Biochemist: The target is a META domain-containing protein from Corynebacterium: MTKARRAAALVAVSAGLASCSGADEPEKAGAPGLVGPHWQIVAVYTDPNTPGGLPQDAAGKATLDFGASSMKGLTGCAPLRATTTTEGDQLRLDEVEVADPGDCIGGARYVHDQLTGLLAPGATFRVRHLGPREALLTALEASEGVEAPSIRVMAL

The starting design is a 72-residue minibinder: NILSESERERILRGAIELIEFIRENYPDTIFSEIEIEPASGGDVYAFLKSATQKILLFLTPDGNLYEFTEDQ

The two are predicted to dock like this:
């Protein structure tokens, strides 16, 4: 009974969906705005023929955490550390170290390979905040007319 | 901007699915904070805070549900 009444209160939170009908949150992307939250990676977009969502066996194993000039991450398989430089809405990885993934396989290894390919020394990203708990890191590559890879994260 | 009727219905169904997941998987947990909101691309999320943990449930339009947990 108490649990069902809390579920009814969750229905009242669903009324917040109606009040959020302007899902176009106008908050401009403040860069970096990444320091503080524990960021879960929820999608990695690298190959247009492959869905960006994580394989289920990688869920919860891919994360990013930012300091003022640093980034720590989990790739699905291994810890990753980087030094960073921020300018405006752009984030550059200066030095990057990735631990040995060992015998990691499957979906976690797929994500690890995606992330280590993107989170390389010298990589630069434009940071956009898509909502109060959501950000998109889009790789800034040479303008060769190809869709830029990106990493979508949610704050915990 | 306003969402189309089909987008609103999809988001509502996603929110209901998250509520049912919470009921089934956390029936005895008291949450001090419950946030259920649309995300980009038709995704829906729930952020839940209890005395011992934070939980993020993330649901895609094609029905994949992800659960992320952090101890406090």
């Amino acid at each position: 009974m108490t649990k069902a009444r809390r579920a009814a209160a969750l229905v009242a939170v669903s009324a917040g969906l109606a009040s959020c009908s302007g899902a176009d949150e106008p908050e401009k992307a403040g860069a970096p705005g990444l320091v503080g939250p524990h960021w879960q990676i929820v999608a990695v977009y690298t190959d247009p023929n492959t869905p960006g969502g994580l394989p289920q066996d990688a869920a919860g194993k891919a994360t990013l955490d930012f300091g003022a000039s640093s980034m720590k991450g989990l790739t699905g398989c291994a810890p990753l550390r980087a030094t960073t430089t921020t300018e405006g809405d752009q984030l550059r990885l200066d030095e990057v170290e990735v631990a040995d993934p060992g015998d990691c396989i499957g979906g976690a290894r797929y994500v690890h390979d995606q992330l280590t390919g993107l989170l390389a020394p010298g990589a630069t990203f434009r940071v956009r905040h898509l909502g109060p708990r959501e950000a998109l890191l889009t790789a800034l590559e040479a303008s060769e007319g190809v869709e830029a890879p990106s990493i979508r994260v949610m704050a915990l | 901007n306003i969402l189309s009727e089909s987008e609103r219905e999809r988001i509502l169904r996603g929110a209901i699915e998250l509520i049912e997941f919470i009921r089934e998987n956390y029936p005895d947990t008291i949450f001090s904070e419950i946030e259920i909101e649309p995300a980009s691309g038709g995704d829906v999320y729930a952020f839940l805070k209890s005395a011992t943990q934070k939980i993020l449930l993330f649901l895609t339009p094609d029905g994949n549900l992800y659960e992320f947990t952090e101890d406090q």

Where do they meet?

Structural biologist: Every structure and ranking here is a computer prediction, unconfirmed by experiment. The binder lays its strands against target strands and loops. There the target offers nonpolar Val42, Met154 and Leu156, charged Arg133, Glu134 and Arg152, and a patch around His38, Gln40, Ala59 and Gly60.

Biochemist: The first step on the binder is p.Ile11Ala + p.Ile55Phe. What happens?

Structural biologist: Ile11, in the helix, has no lasting target contact, and Ile55, in strand 3, grazes target Leu156. The pair ranks worse and is dropped. Ala11 and Phe55 make no new contacts, but the binder shifts: its Phe47 and Lys54 gain contacts with target Leu156 while its Leu56 loses one. Altered packing within the binder may be responsible.

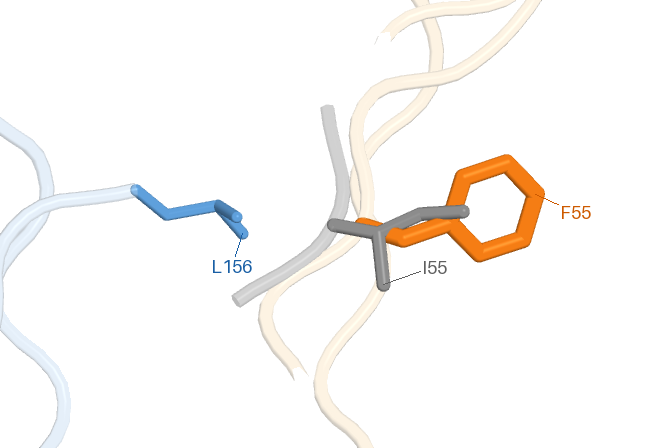
The p.Ile55Phe swap beside target Leu156, with the old side chain gray, the new one orange and the target blue. Each close-up shows one of several predicted models, with close polar atoms joined by dashes; the text goes by what most predictions agree on, which may be fewer bonds.

Biochemist: What about p.Ile2Asp?

Structural biologist: Ile2 sits in a loop with no steady partner on the target. The ranking hardly moves, so the starting design remains the current lead. Asp2 finds no partner either, which probably explains the indifference.

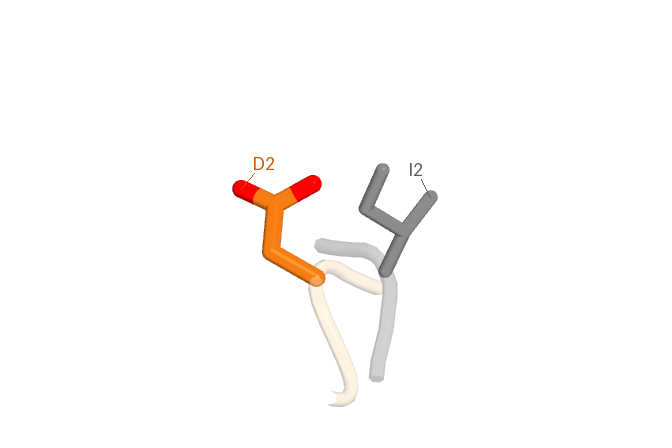
The p.Ile2Asp swap, with the old binder overlaid on the new pose and no target residue nearby.

Biochemist: And p.Ala39Lys + p.Tyr45Trp + p.Lys54Gly?

Structural biologist: Ala39 in strand 1 brushes target Glu134, Tyr45 in strand 2 rests on target Arg133 and Met154, and Lys54 in strand 3 lies against target Leu156. This combination ranks far worse. No reliable bound arrangement emerges, so contacts cannot say whether added bulk or a flexible glycine in a strand is to blame.

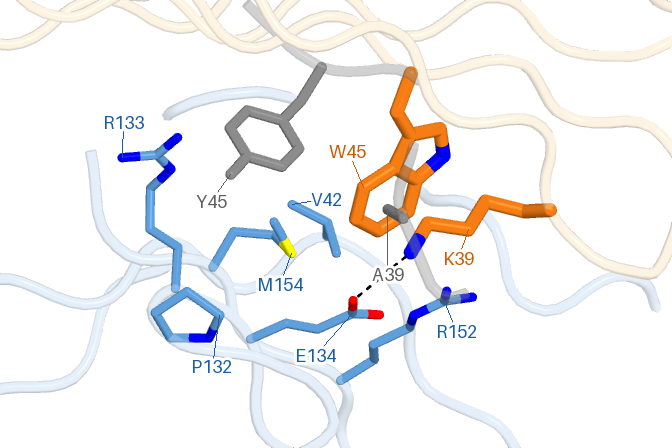
The p.Tyr45Trp + p.Ala39Lys swaps near target Arg133, Glu134, Arg152 and Met154.

Biochemist: How does p.Phe68Tyr + p.Glu70Lys fare?

Structural biologist: Both are in strand 4, where Phe68 covers target Gln40, Val42, Ala59 and Gly60, and Glu70 meets target His38 and Leu156. The design ranks better and becomes the current lead. Tyr68 keeps the ring's contacts and adds target Leu156, while Lys70 retains only target His38. As the pose adjusts, binder Phe47 also reaches target Leu156. Fuller aromatic packing around that leucine may help, though neither swap can be credited alone.

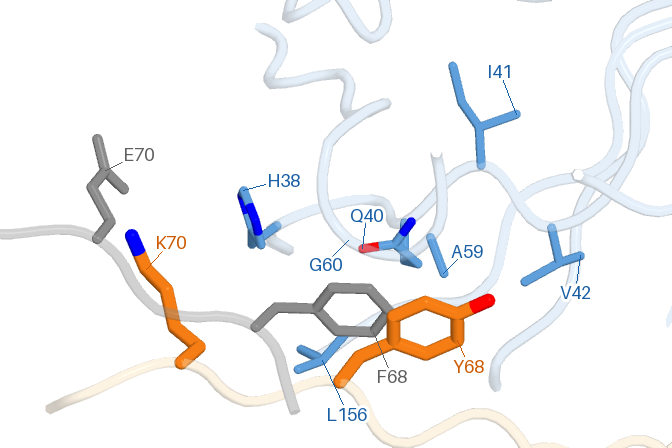
The p.Phe68Tyr + p.Glu70Lys swaps among target His38, Gln40, Val42, Ala59, Gly60 and Leu156.

Biochemist: What does p.Phe47Val do?

Structural biologist: Phe47, in strand 2, spans target Arg133 and Leu156. With valine, the design ranks far worse. Val47 reaches only the arginine, binder Leu56 loses target Met154, and binder Tyr68 loses target Leu156. The short side chain seems unable to fill the ring's space, unsettling its neighbours.

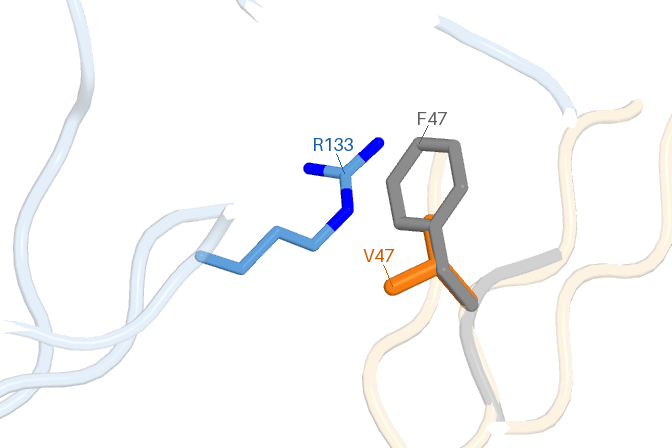
The p.Phe47Val swap beside target Arg133, with the old binder overlaid on the new pose.

Biochemist: And p.Phe58Ala?

Structural biologist: Phe58, in strand 3, presses against target Val42 and Met154. The swap ranks far worse and yields no trustworthy pose. A lone methyl group presumably leaves that nonpolar surface uncovered.

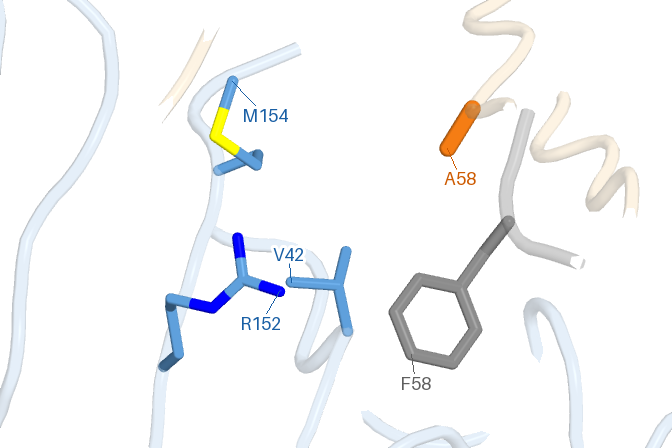
The p.Phe58Ala swap near target Val42, Arg152 and Met154.

Biochemist: What comes of p.Phe47Met?

Structural biologist: The current lead still has Phe47 against target Arg133 and Leu156. Methionine ranks far worse. It touches both residues in a shifted pose, so the contacts alone don't explain the drop. Taken with valine, it suggests that a flat, rigid ring matters, perhaps because an aromatic face pairs well with arginine's charged group.

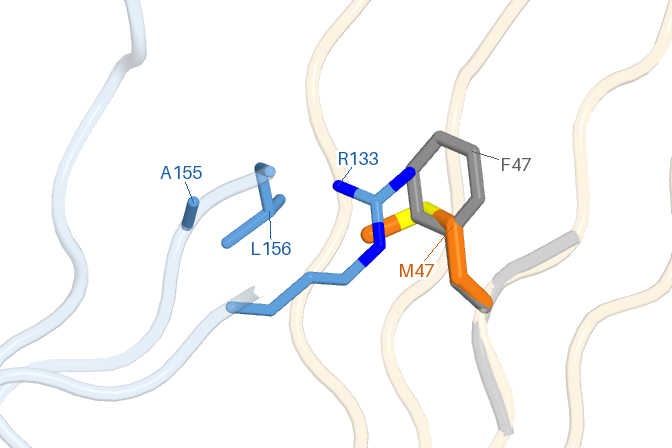
The p.Phe47Met swap near target Arg133, Ala155 and Leu156, with the old binder overlaid on the new pose.

Biochemist: How about p.Tyr45Glu + p.Tyr68Trp?

Structural biologist: Tyr45 lies on target Arg133 and Met154, and Tyr68 on target Gln40, Val42, Ala59, Gly60 and Leu156. Together the swaps rank far worse, leaving the binder's placement uncertain. Glutamate gives up a ring's packing surface and tryptophan may be too large, but the effects can't be separated.

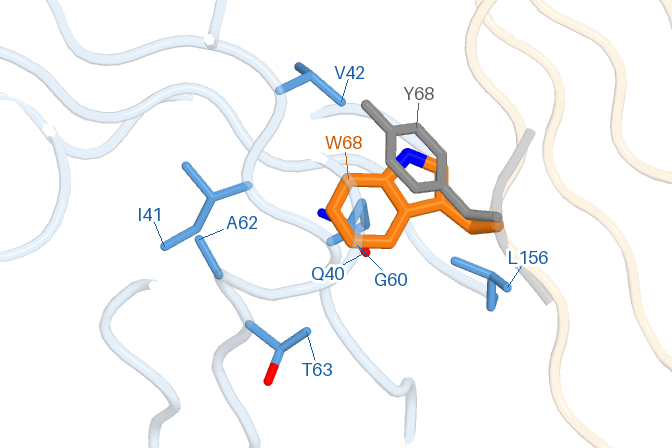
The p.Tyr68Trp swap near target Gln40, Val42, Gly60 and Leu156, with the variant overlaid on the earlier pose.

Biochemist: What happens with p.Phe58Arg?

Structural biologist: This replaces the ring resting on target Val42 and Met154. It ranks better, and Arg58 joins the current lead. The arginine keeps target Val42, loses target Met154 and sits near the like charge of target Arg152. Its long hydrocarbon stem may supply packing that alanine cannot, but the contacts don't explain why it beats phenylalanine.

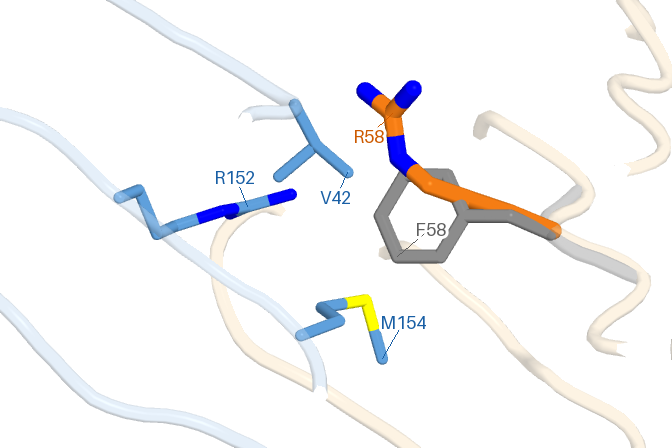
The p.Phe58Arg swap near target Val42, Arg152 and Met154, with the old binder overlaid on the new pose.

Biochemist: And p.Ala39Val + p.Tyr66Arg?

Structural biologist: Ala39 now lightly touches target Glu134 and Met154, while Tyr66, in strand 4, leans on target Ala59. This step ranks far worse, with no dependable complex to inspect. Crowding by the branched valine and loss of the tyrosine ring are both plausible causes.

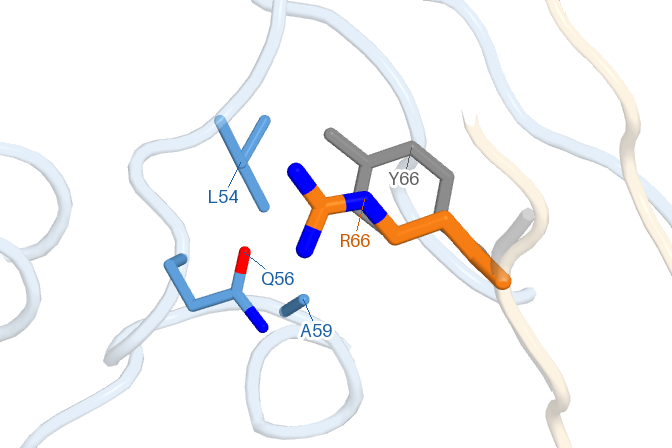
The p.Tyr66Arg swap near target Leu54, Gln56 and Ala59, with the variant overlaid on the earlier pose.

Biochemist: Where does p.Ile36Leu + p.Ala39Asn land?

Structural biologist: In the current lead, Ile36 of strand 1 has no persistent target contact, and Ala39 skims target Glu134 and Met154. The variant ranks far worse and cannot be placed with confidence. Asparagine may not fit where alanine does, although leucine could also disturb the strand.

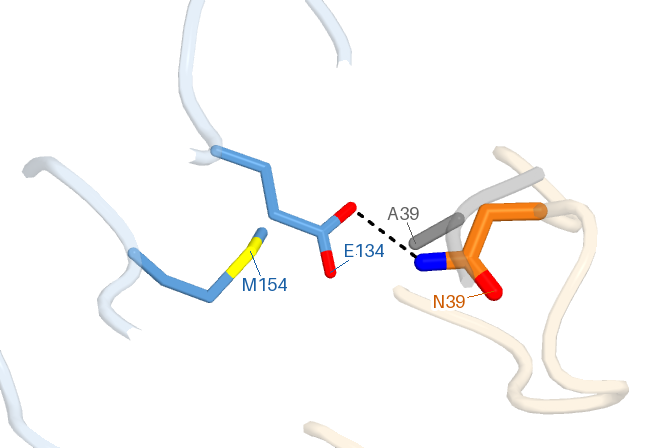
The p.Ala39Asn swap beside target Glu134 and Met154.

Biochemist: What of p.Ala39Arg + p.Tyr45Pro + p.Phe47Asn?

Structural biologist: Besides that same alanine, these replace both rings on target Arg133, which also cover target Met154 and Leu156. The result ranks far worse, and no convincing pose forms. Proline removes a backbone hydrogen-bond donor and suits strands poorly, so the fold may suffer along with the packing.

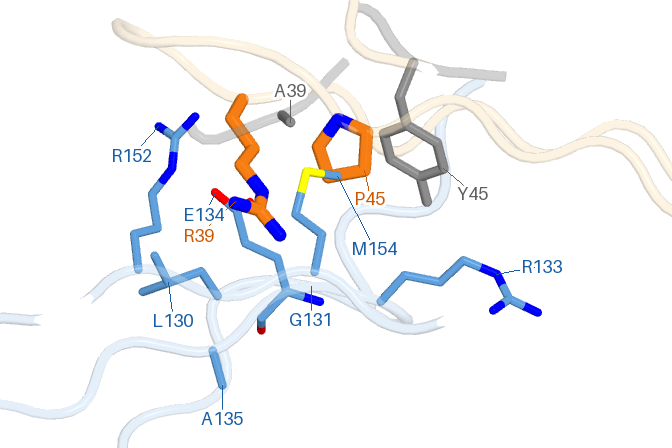
The p.Ala39Arg + p.Tyr45Pro swaps near target Arg133, Glu134, Arg152 and Met154, with the variant overlaid on the earlier pose.

Biochemist: What does the charge reversal p.Glu33Lys do?

Structural biologist: Glu33, in strand 1, only just reaches target Arg133. The design ranks about level, so the swap isn't kept. Lys33 forms a salt bridge with target Asp24 but lies near target Arg133, and binder Glu35 ends up near that aspartate too. Attraction and repulsion may cancel.

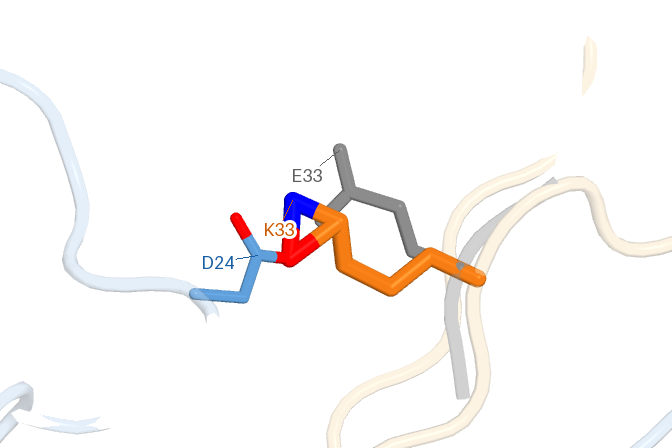
The p.Glu33Lys swap beside target Asp24, with the old binder overlaid on the new pose.

Biochemist: And p.Glu37Asp + p.Ala39Asp?

Structural biologist: Glu37, in strand 1, has no regular target partner, and Ala39 grazes target Glu134 and Met154. The pair ranks far worse. Asp37 stays unengaged, while Asp39 forms a salt bridge with target Arg152 but approaches the negative target Glu134. Binder Ser40 and Asp43 lose their backbone hydrogen bond and salt bridge, respectively, to that arginine. The new bridge apparently displaces a more useful network.

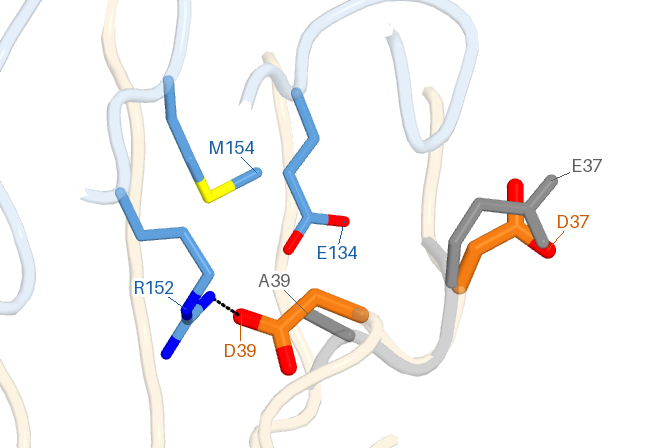
The p.Ala39Asp + p.Glu37Asp swaps near target Glu134, Arg152 and Met154, with the old binder overlaid on the new pose.

Biochemist: How does p.Ile19Leu + p.Glu37Asn + p.Gly41Met turn out?

Structural biologist: Helical Ile19, Glu37 and the loop residue Gly41 all lack steady target contacts. The trio ranks better and is carried forward. Met41 lies against target Arg152, Asn37 brushes target Pro132, and Leu19 remains uninvolved. Methionine's added packing is a plausible reason, but no step isolates it.

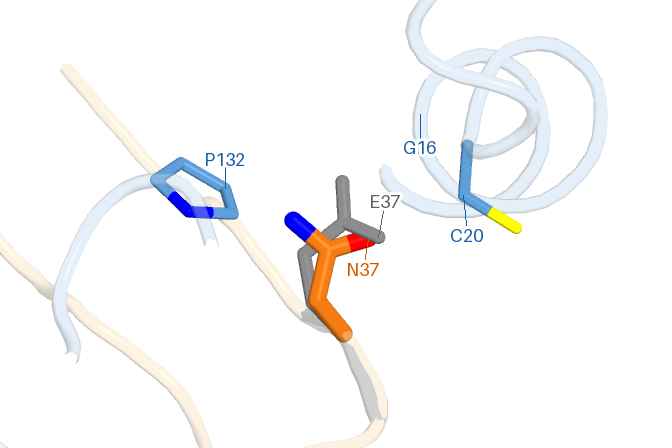
The p.Glu37Asn swap near target Gly16, Cys20 and Pro132, with the old binder overlaid on the new pose.

Biochemist: What about p.Leu19Phe?

Structural biologist: Leu19 has no consistent contact with the target. Phenylalanine ranks about the same, and leucine stays. The ring gains no steady contact either, so this helix position probably matters little to the interface.

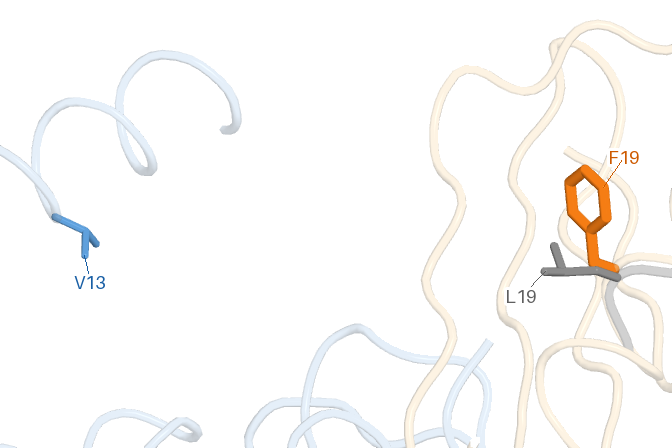
The p.Leu19Phe swap with target Val13.

Biochemist: Which design is best overall?

Structural biologist: The one carrying p.Ile19Leu + p.Glu37Asn + p.Gly41Met + p.Phe58Arg + p.Phe68Tyr + p.Glu70Lys. It ranks far better than the start, and its interface is predicted with confidence. Its sequence is: NILSESERERILRGAIELLEFIRENYPDTIFSEIEINPASMGDVYAFLKSATQKILLRLTPDGNLYEYTKDQ

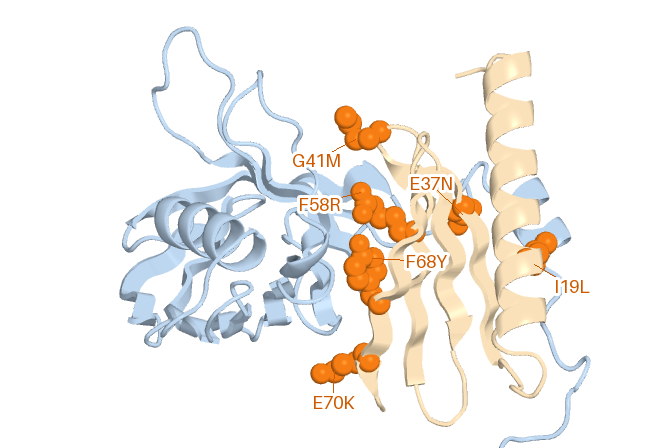
The whole final complex, with the target pale blue, the binder pale orange and side chains that differ from the start as orange spheres.

Biochemist: So what does this target want from a binder?

Structural biologist: The predictions favor a sheet that covers target Val42, Met154 and Leu156 with large side chains. The clearest cases are binder position 47, where phenylalanine far outranks valine and methionine, and position 58, where arginine or phenylalanine serves and alanine doesn't. Binder Tyr45, Lys54, Leu56, Tyr66, Tyr68 and Lys70 complete the packed face, though none is tested alone.

Beside that face, the favored design pairs binder Glu35 with target Arg133 and binder Asp43 with target Arg152. Binder Ser40 hydrogen-bonds to target Glu134 and Arg152, and binder Met41 rests on the latter.

For predicted binding, avoid trimming the central side chains or adding a salt bridge that competes with existing ones. Keeping binder Ala39 small also looks prudent: every variant enlarging it ranks far worse, although each carries other swaps too.